A binder for this site on Trichinella NudC domain-containing protein 2 has to satisfy three kinds of chemistry at once: the backbone hydrogen bonds of a strand edge, the nonpolar side chains of a helix and its adjoining loops, and the charged residues scattered among them.

Target: MSHFDERSGIIACQTPWGRWWQTLEEVFVEFELQKPVKGKQLFGEITKKTVRFEINGEPLLKGELFNIVHENESTWTVEKNLLCIMLSKAKADSSNCWRSLFADGDFKADEETFDYMERKLVLEKFQKENPGMDFTGSEITGNYHNGGPQLPD

Starting minibinder: GALRKLYNAPGVQLWEDDDGNVDIVDLDPSDIGPSEPRPPGGWIALRVPMPEVARAALREAFAAGDPPPLDSFDDLAAYVFSVAREAEARAR

Backbone model:
């Protein structure tokens, strides 16, 4: 299924190299490599405020993160030709929806995508606060995608 | 499917469809978080499938016209989920 299946609830920001998305507690990055690589060809560094990834000494992804993460709870892996980064947000609440991956605005979600991301985080907040409820099948809809309910004036 | 409006206030609406979903609508999503000014006419909804017991409780809660003032998306969502949660808990 494309884009991790829309039914999975992933609202992703597309980038030239792959995509990133977020949950209430985490930021995920998928970086598509041109060829399968072995872990020793990759250098990866995650600090509280920055990431830096290189392959054979050449830069892949480097920048100051939109907000602070827990370095010790953040990690990365490579499987086949996909670099997967998981960043653990230091502030896990719905008000900490990242507008861009980096603080300088790089890989910024467009307005429509960001609005959907914000609503997804609100849903996740309510899921966390209401563990006895079943939110299976919930989704974010709207008129941005030529879908969702048609609202009367 | 058909939509039934359960609640309407400036900037927010609550709808039920005939497929078992409840839609909590934010007519101005920029009110929830910091954002650049939005183009006019954009809206976002949380669509939540709910069992009939929860949807019936929502119809009753809103039919009397006595919900607390619910004029933000967060307040509406919190009230909707509190009503649904209580109804579903009783049905267990």
């Amino acid at each position: 299924m494309s884009h991790f299946d829309e039914r999975s609830g992933i609202i992703a920001c597309q980038t030239p190299w792959g995509r990133w998305w977020q949950t209430l507690e985490e930021v995920f990055v998928e970086f598509e490599l041109q060829k399968p690589v072995k872990g020793k060809q990759l250098f990866g560094e995650i600090t509280k405020k920055t990431v830096r990834f290189e392959i054979n000494g050449e830069p892949l992804l480097k920048g100051e993160l939109f907000n602070i993460v827990h370095e010790n709870e953040s990690t990365w892996t490579v499987e086949k030709n996909l670099l997967c980064i998981m960043l653990s947000k230091a502030k896990a609440d719905s008000s900490n929806c990242w507008r861009s991956l980096f603080a300088d605005g790089d890989f910024k979600a467009d307005e429509e995508t960001f609005d959907y991301m914000e609503r997804k985080l609100v849903l996740e907040k309510f899921q966390k606060e209401n563990p006895g409820m079943d939110f299976t099948g919930s989704e974010i809809t709207g008129n941005y995608h030529n879908g969702g309910p048609q609202l009367p004036d | 499917g058909a939509l039934r409006k359960l609640y309407n206030a400036p900037g927010v609406q609550l709808w039920e469809d005939d497929d078992g979903n409840v839609d909590i609508v934010d007519l101005d999503p920029s009110d929830i978080g910091p954002s650049e000014p939005r183009p006019p006419g954009g809206w976002i909804a949380l669509r939540v499938p709910m069992p009939e017991v929860a949807r019936a409780a929502l119809r009753e809660a809103f039919a009397a016209g006595d919900p607390p003032p619910l004029d933000s998306f967060d307040d509406l969502a919190a009230y909707v989920f509190s009503v649904a949660r209580e109804a579903e808990a009783r049905a267990r």

The binder has 92 residues, and every residue named with a number above 100 belongs to the target. The binder's fourth strand pairs with target E139 and T141, its second helix lies against F126 and M133, and a long loop reaches Y144. All structures and effects here are computed by comparing modelled complexes, and none is measured.

## Candidate 1: helix 2

D74→E/F81→V/R85→Q is likely to be very detrimental to binding relative to the starting design. Originally, F81 packs against F126, M133 and F135, R85 hydrogen-bonds to N130, and D74 only grazes the target. The variant has no reliable pose, so its contacts are unknown. Losing the aromatic ring is a plausible cause, but the three substitutions cannot be separated.

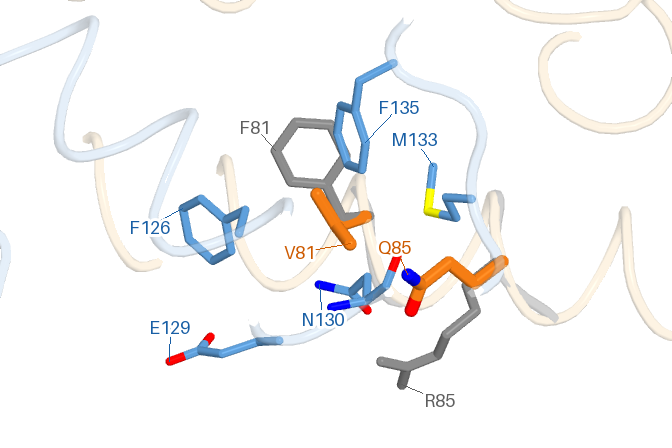
F81→V/R85→Q overlaid on the earlier pose near F126, N130, M133 and F135, with old side chains gray, new ones orange and target residues blue. The close-ups each come from a single predicted structure, whose polar contacts are dashed; only those that persist from model to model count as bonds in the text.

## Candidate 2: helix 2

F73→I leaves the binder with about the same predicted affinity. F73 lies against R119, whereas isoleucine meets F126, which F81 now releases. This looks like an even trade of packing, and the starting design remains the running best.

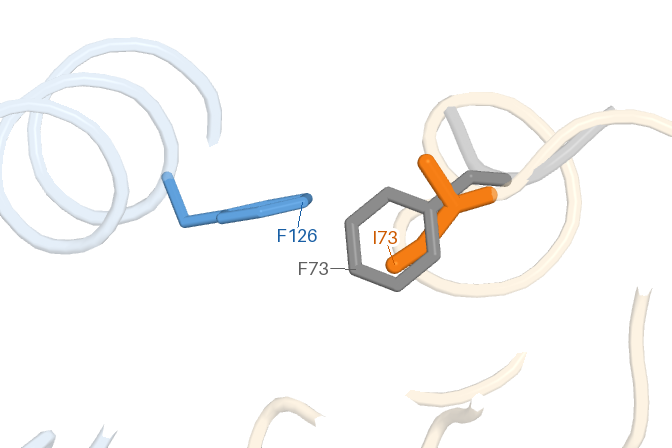
F73→I beside F126, with the old binder overlaid on the new pose.

## Candidate 3: long loop and strand 4

In our computational screen, G33→L/G42→S/L46→M is predicted to strengthen binding, and it becomes the running best. Both loop glycines make only marginal contact; L33 now packs on E118 and Y144, and S42 on Y144. On the strand, flexible M46 keeps leucine's contacts with L123 and I140 and adds F126. Fuller surface coverage probably helps, though the pose also shifts and no single substitution can take the credit.

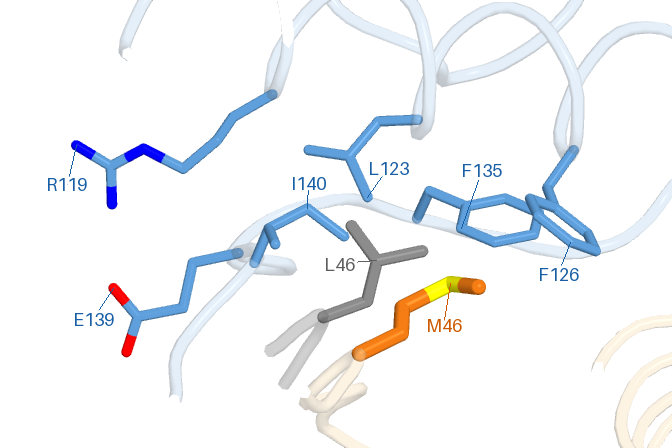
L46→M among L123, F126, F135 and I140.

## Candidate 4: long loop and helix 2

L33→T/F81→A is likely to bind far more weakly than the running best and is dropped. T33 keeps E118 but loses Y144, while A81 keeps N130 but loses M133 and F135. Both side chains shrink, presumably uncovering nonpolar target surface.

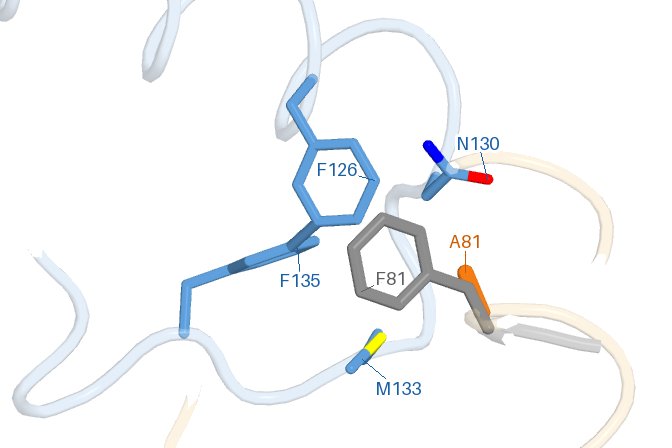
F81→A facing F126, N130, M133 and F135.

## Candidate 5: long loop and strand 4

L33→R/S42→T/A45→E leaves the binder much weaker in the model and is discarded. R33 forms salt bridges with D115 and E118, and E45 adds a hydrogen bond to T141. However, positions 29, 33 and 42 all lose Y144, and I32 and I44 lose V122 and I140. Polar contacts must compete with water, which may be why they fail to repay the lost packing.

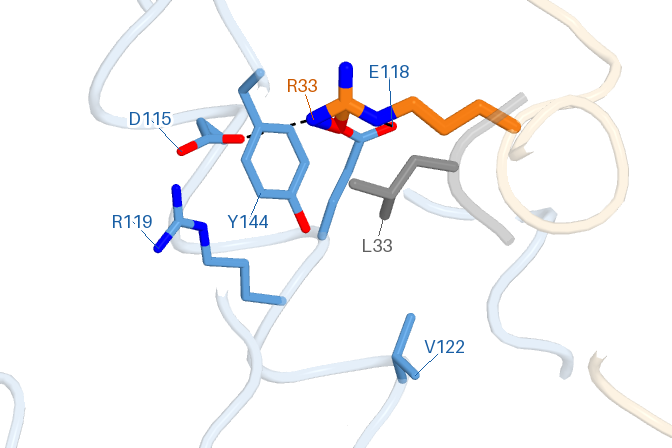
L33→R near D115, E118 and Y144.

## Candidate 6: strands 2 and 4

Our screen predicts that Q13→L/R47→Y weakens binding, so it is set aside. Position 13 is peripheral with either residue. Y47 preserves the backbone pairing with E139 but loses arginine's salt bridge there and its packing on T141. The pose shifts too, costing contacts with Y144, L151 and P152, so the cause remains open.

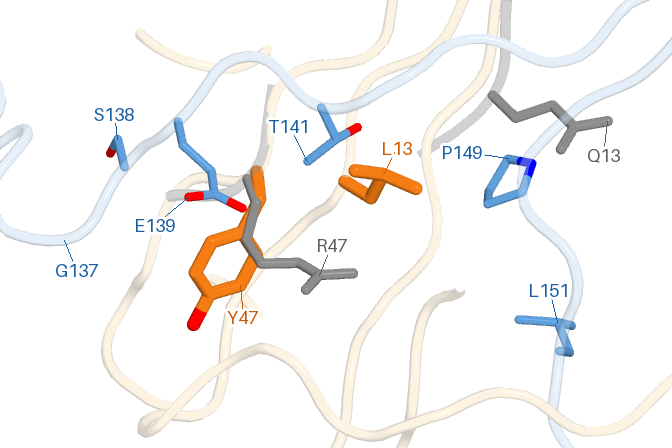
Q13→L/R47→Y with E139, T141, P149 and L151.

## Candidate 7: entry to strand 4

W43→H is likely neutral for binding relative to the running best, which keeps W43. Histidine retains the backbone hydrogen bonds to N143 and packing on N143 and L151. It loses G142 but makes further hydrogen bonds to N143 and the P149 backbone. A smaller, polar ring apparently serves here too.

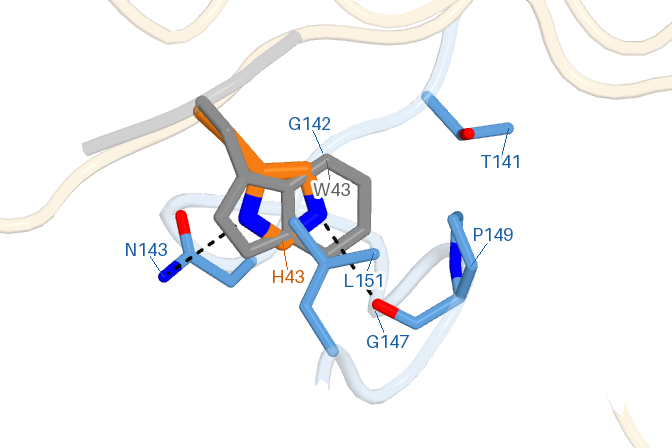
W43→H near G142, N143, P149 and L151.

## Candidate 8: strand 4

R47→H leaves the binder equally good by prediction and is not adopted. H47 keeps the backbone pairing and rests against E139 without a salt bridge. That bridge therefore seems dispensable, and its loss alone is unlikely to explain candidate 6.

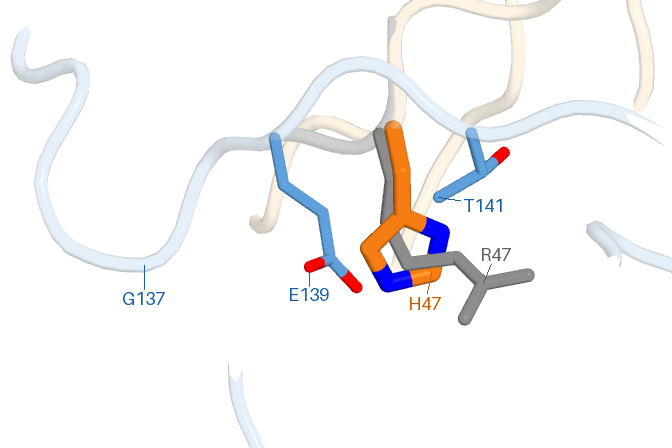
R47→H beside E139 and T141.

## Candidate 9: long loop

In the screen, P29→V is predicted to leave binding essentially unchanged, and proline stays. Both residues pack on Y144, suggesting that a small nonpolar side chain suffices without proline's rigid ring.

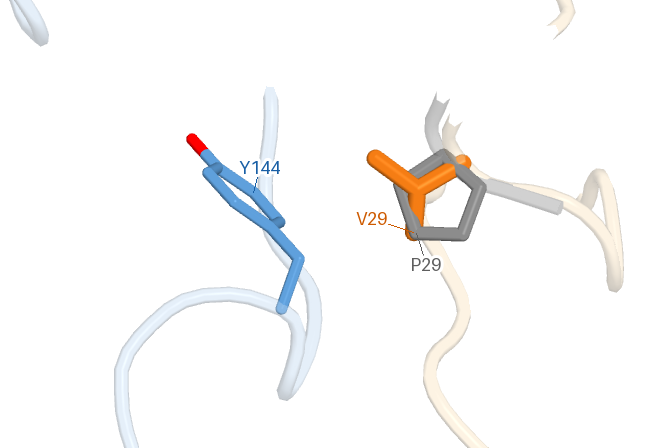
P29→V next to Y144.

## Candidate 10: strand 4

I44→L/A45→S is likely beneficial for binding and becomes the running best. L44 packs on I140 and Y144 just as isoleucine does, and S45 keeps the backbone pairing with T141. The unchanged contacts do not explain the gain, though a subtly better fit is possible.

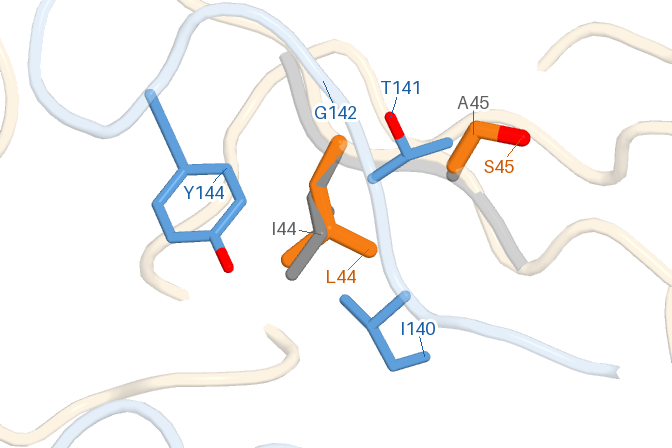
I44→L/A45→S alongside I140, T141 and Y144.

## Candidate 11: strand 4 and the following loop

L44→M/V48→H/M50→F leaves the binder weaker in the model and is not kept. M44 holds I140 but lets go of Y144. H48 keeps valine's contact with F135 and adds a hydrogen bond to S138, while F50 loses methionine's faint contact with M133. Nearby, R47 loses its salt bridge and P49 leaves S138. The cost may be spread along the strand.

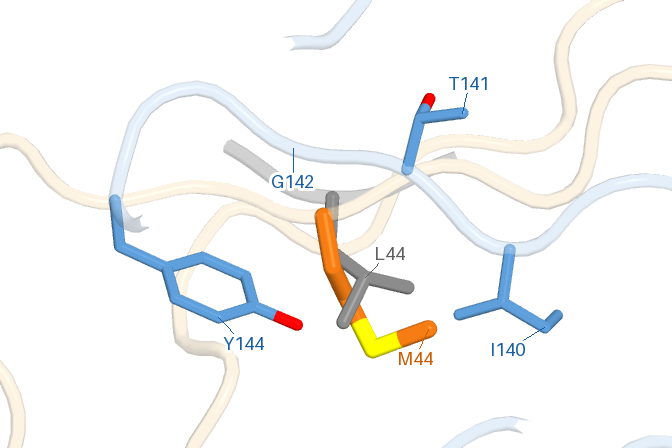
L44→M near I140 and Y144.

## Candidate 12: end of helix 2

Our screen predicts little change in binding for E88→I, so E88 stays. Either residue only brushes M133, probably too lightly for a nonpolar side chain to pay off.

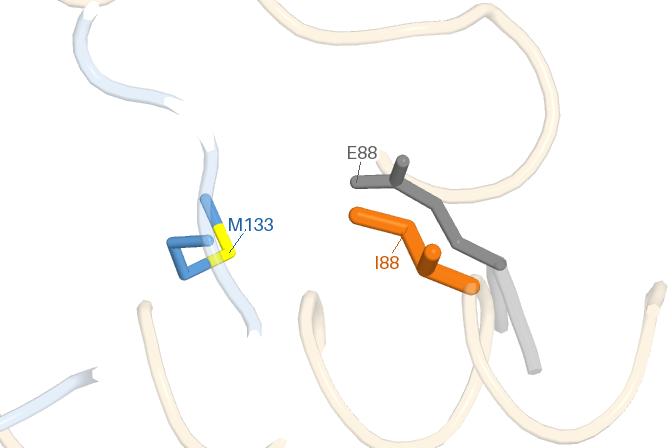
E88→I near M133.

## Candidate 13: long loop and helix 2

L27→I/A84→T is likely detrimental to binding relative to the running best, which stands. Position 27 only skims L151 in both forms. A84 packs on M133, but T84 hardly reaches it, and R38 and S42 also lose Y144. Branched, polar threonine may suit this helical contact poorly, although it is not tested alone.

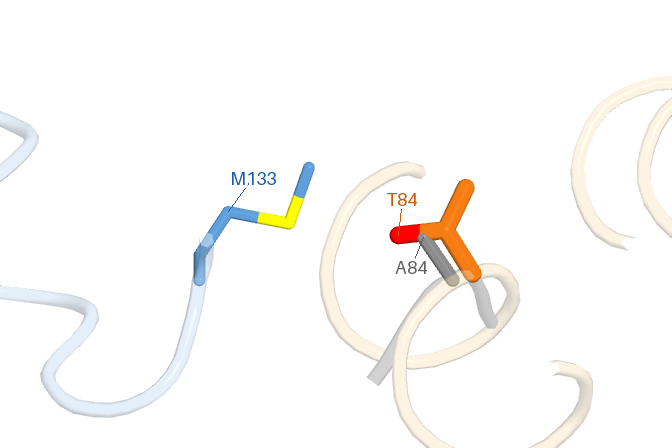
A84→T beside M133.

## Candidate 14: strand 3

D23→L leaves the binder with stronger predicted binding and is carried forward. Neither residue has a stable target contact. Elsewhere, R38 gains a salt bridge with E118 and S45 a hydrogen bond to T141. The effect appears indirect, and since that bridge also appears in poorer candidates, the contacts explain little.

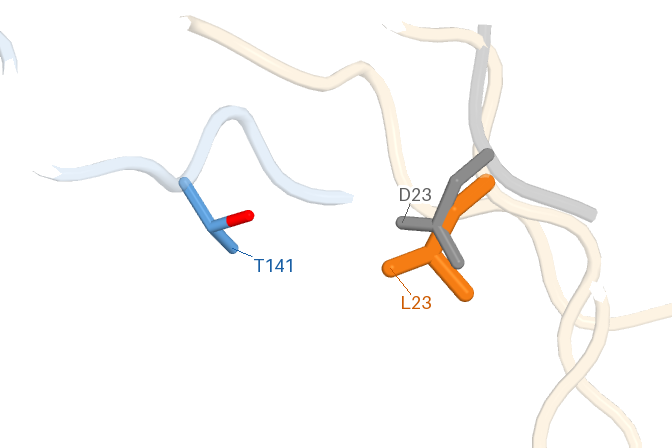
D23→L, shown with T141.

## Candidate 15: helix 2

In our screen, F81→H is predicted to weaken binding, and F81 is retained. Histidine still meets M133 and F135 but loses N130; A84 also leaves M133, and R85 loses its hydrogen bond to N130. This isolated substitution suggests that the patch prefers a larger, less polar ring, consistent with candidates 1 and 4.

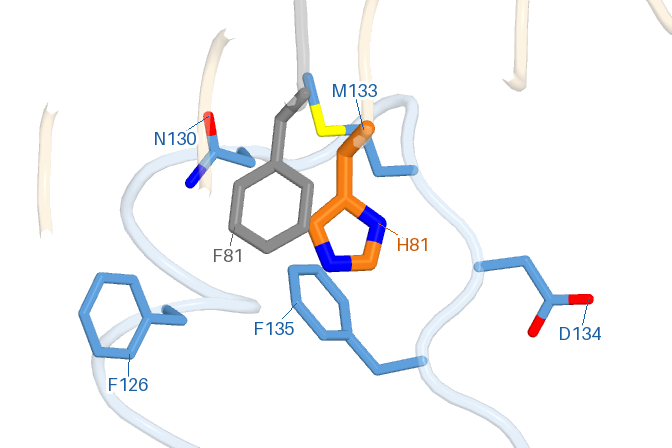
F81→H among F126, N130, M133 and F135.

## What the target wants

The best design is candidate 14, which carries D23→L/G33→L/G42→S/I44→L/A45→S/L46→M. Its modelled interface is confident, and its predicted binding is far better than at the start.

Final minibinder: GALRKLYNAPGVQLWEDDDGNVLIVDLDPSDILPSEPRPPGSWLSMRVPMPEVARAALREAFAAGDPPPLDSFDDLAAYVFSVAREAEARAR

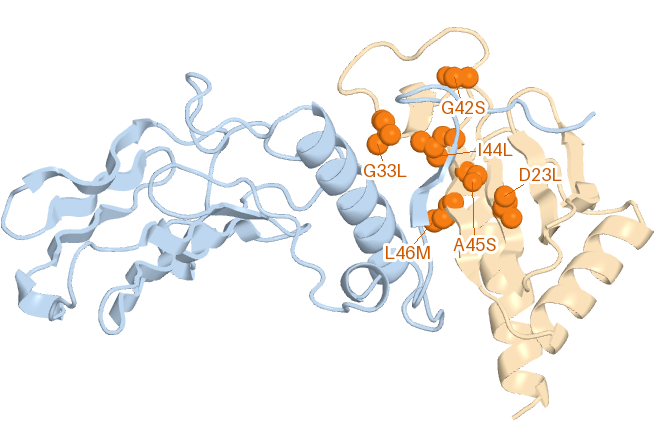
The final complex, with the target pale blue, the binder pale orange and side chains that differ from the start as orange spheres.

The predictions favor a paired strand flanked by nonpolar packing. Binder positions 43, 45 and 47 supply backbone hydrogen bonds to target N143, T141 and E139, and both 43 and 47 tolerate histidine. Between them, L44 covers I140 and Y144, and M46 reaches L123, F126 and I140. In the loop, L33 and a small S42 gather around Y144, though these four preferences come from combined substitutions. Leucine at 23 is favored without touching the target.

On helix 2, the clearest preference is phenylalanine at 81 against M133 and F135, with a small alanine beside it at 84. The predictions argue against shrinking position 81 or making it polar, and against giving up packing around Y144 and I140 for added charged contacts.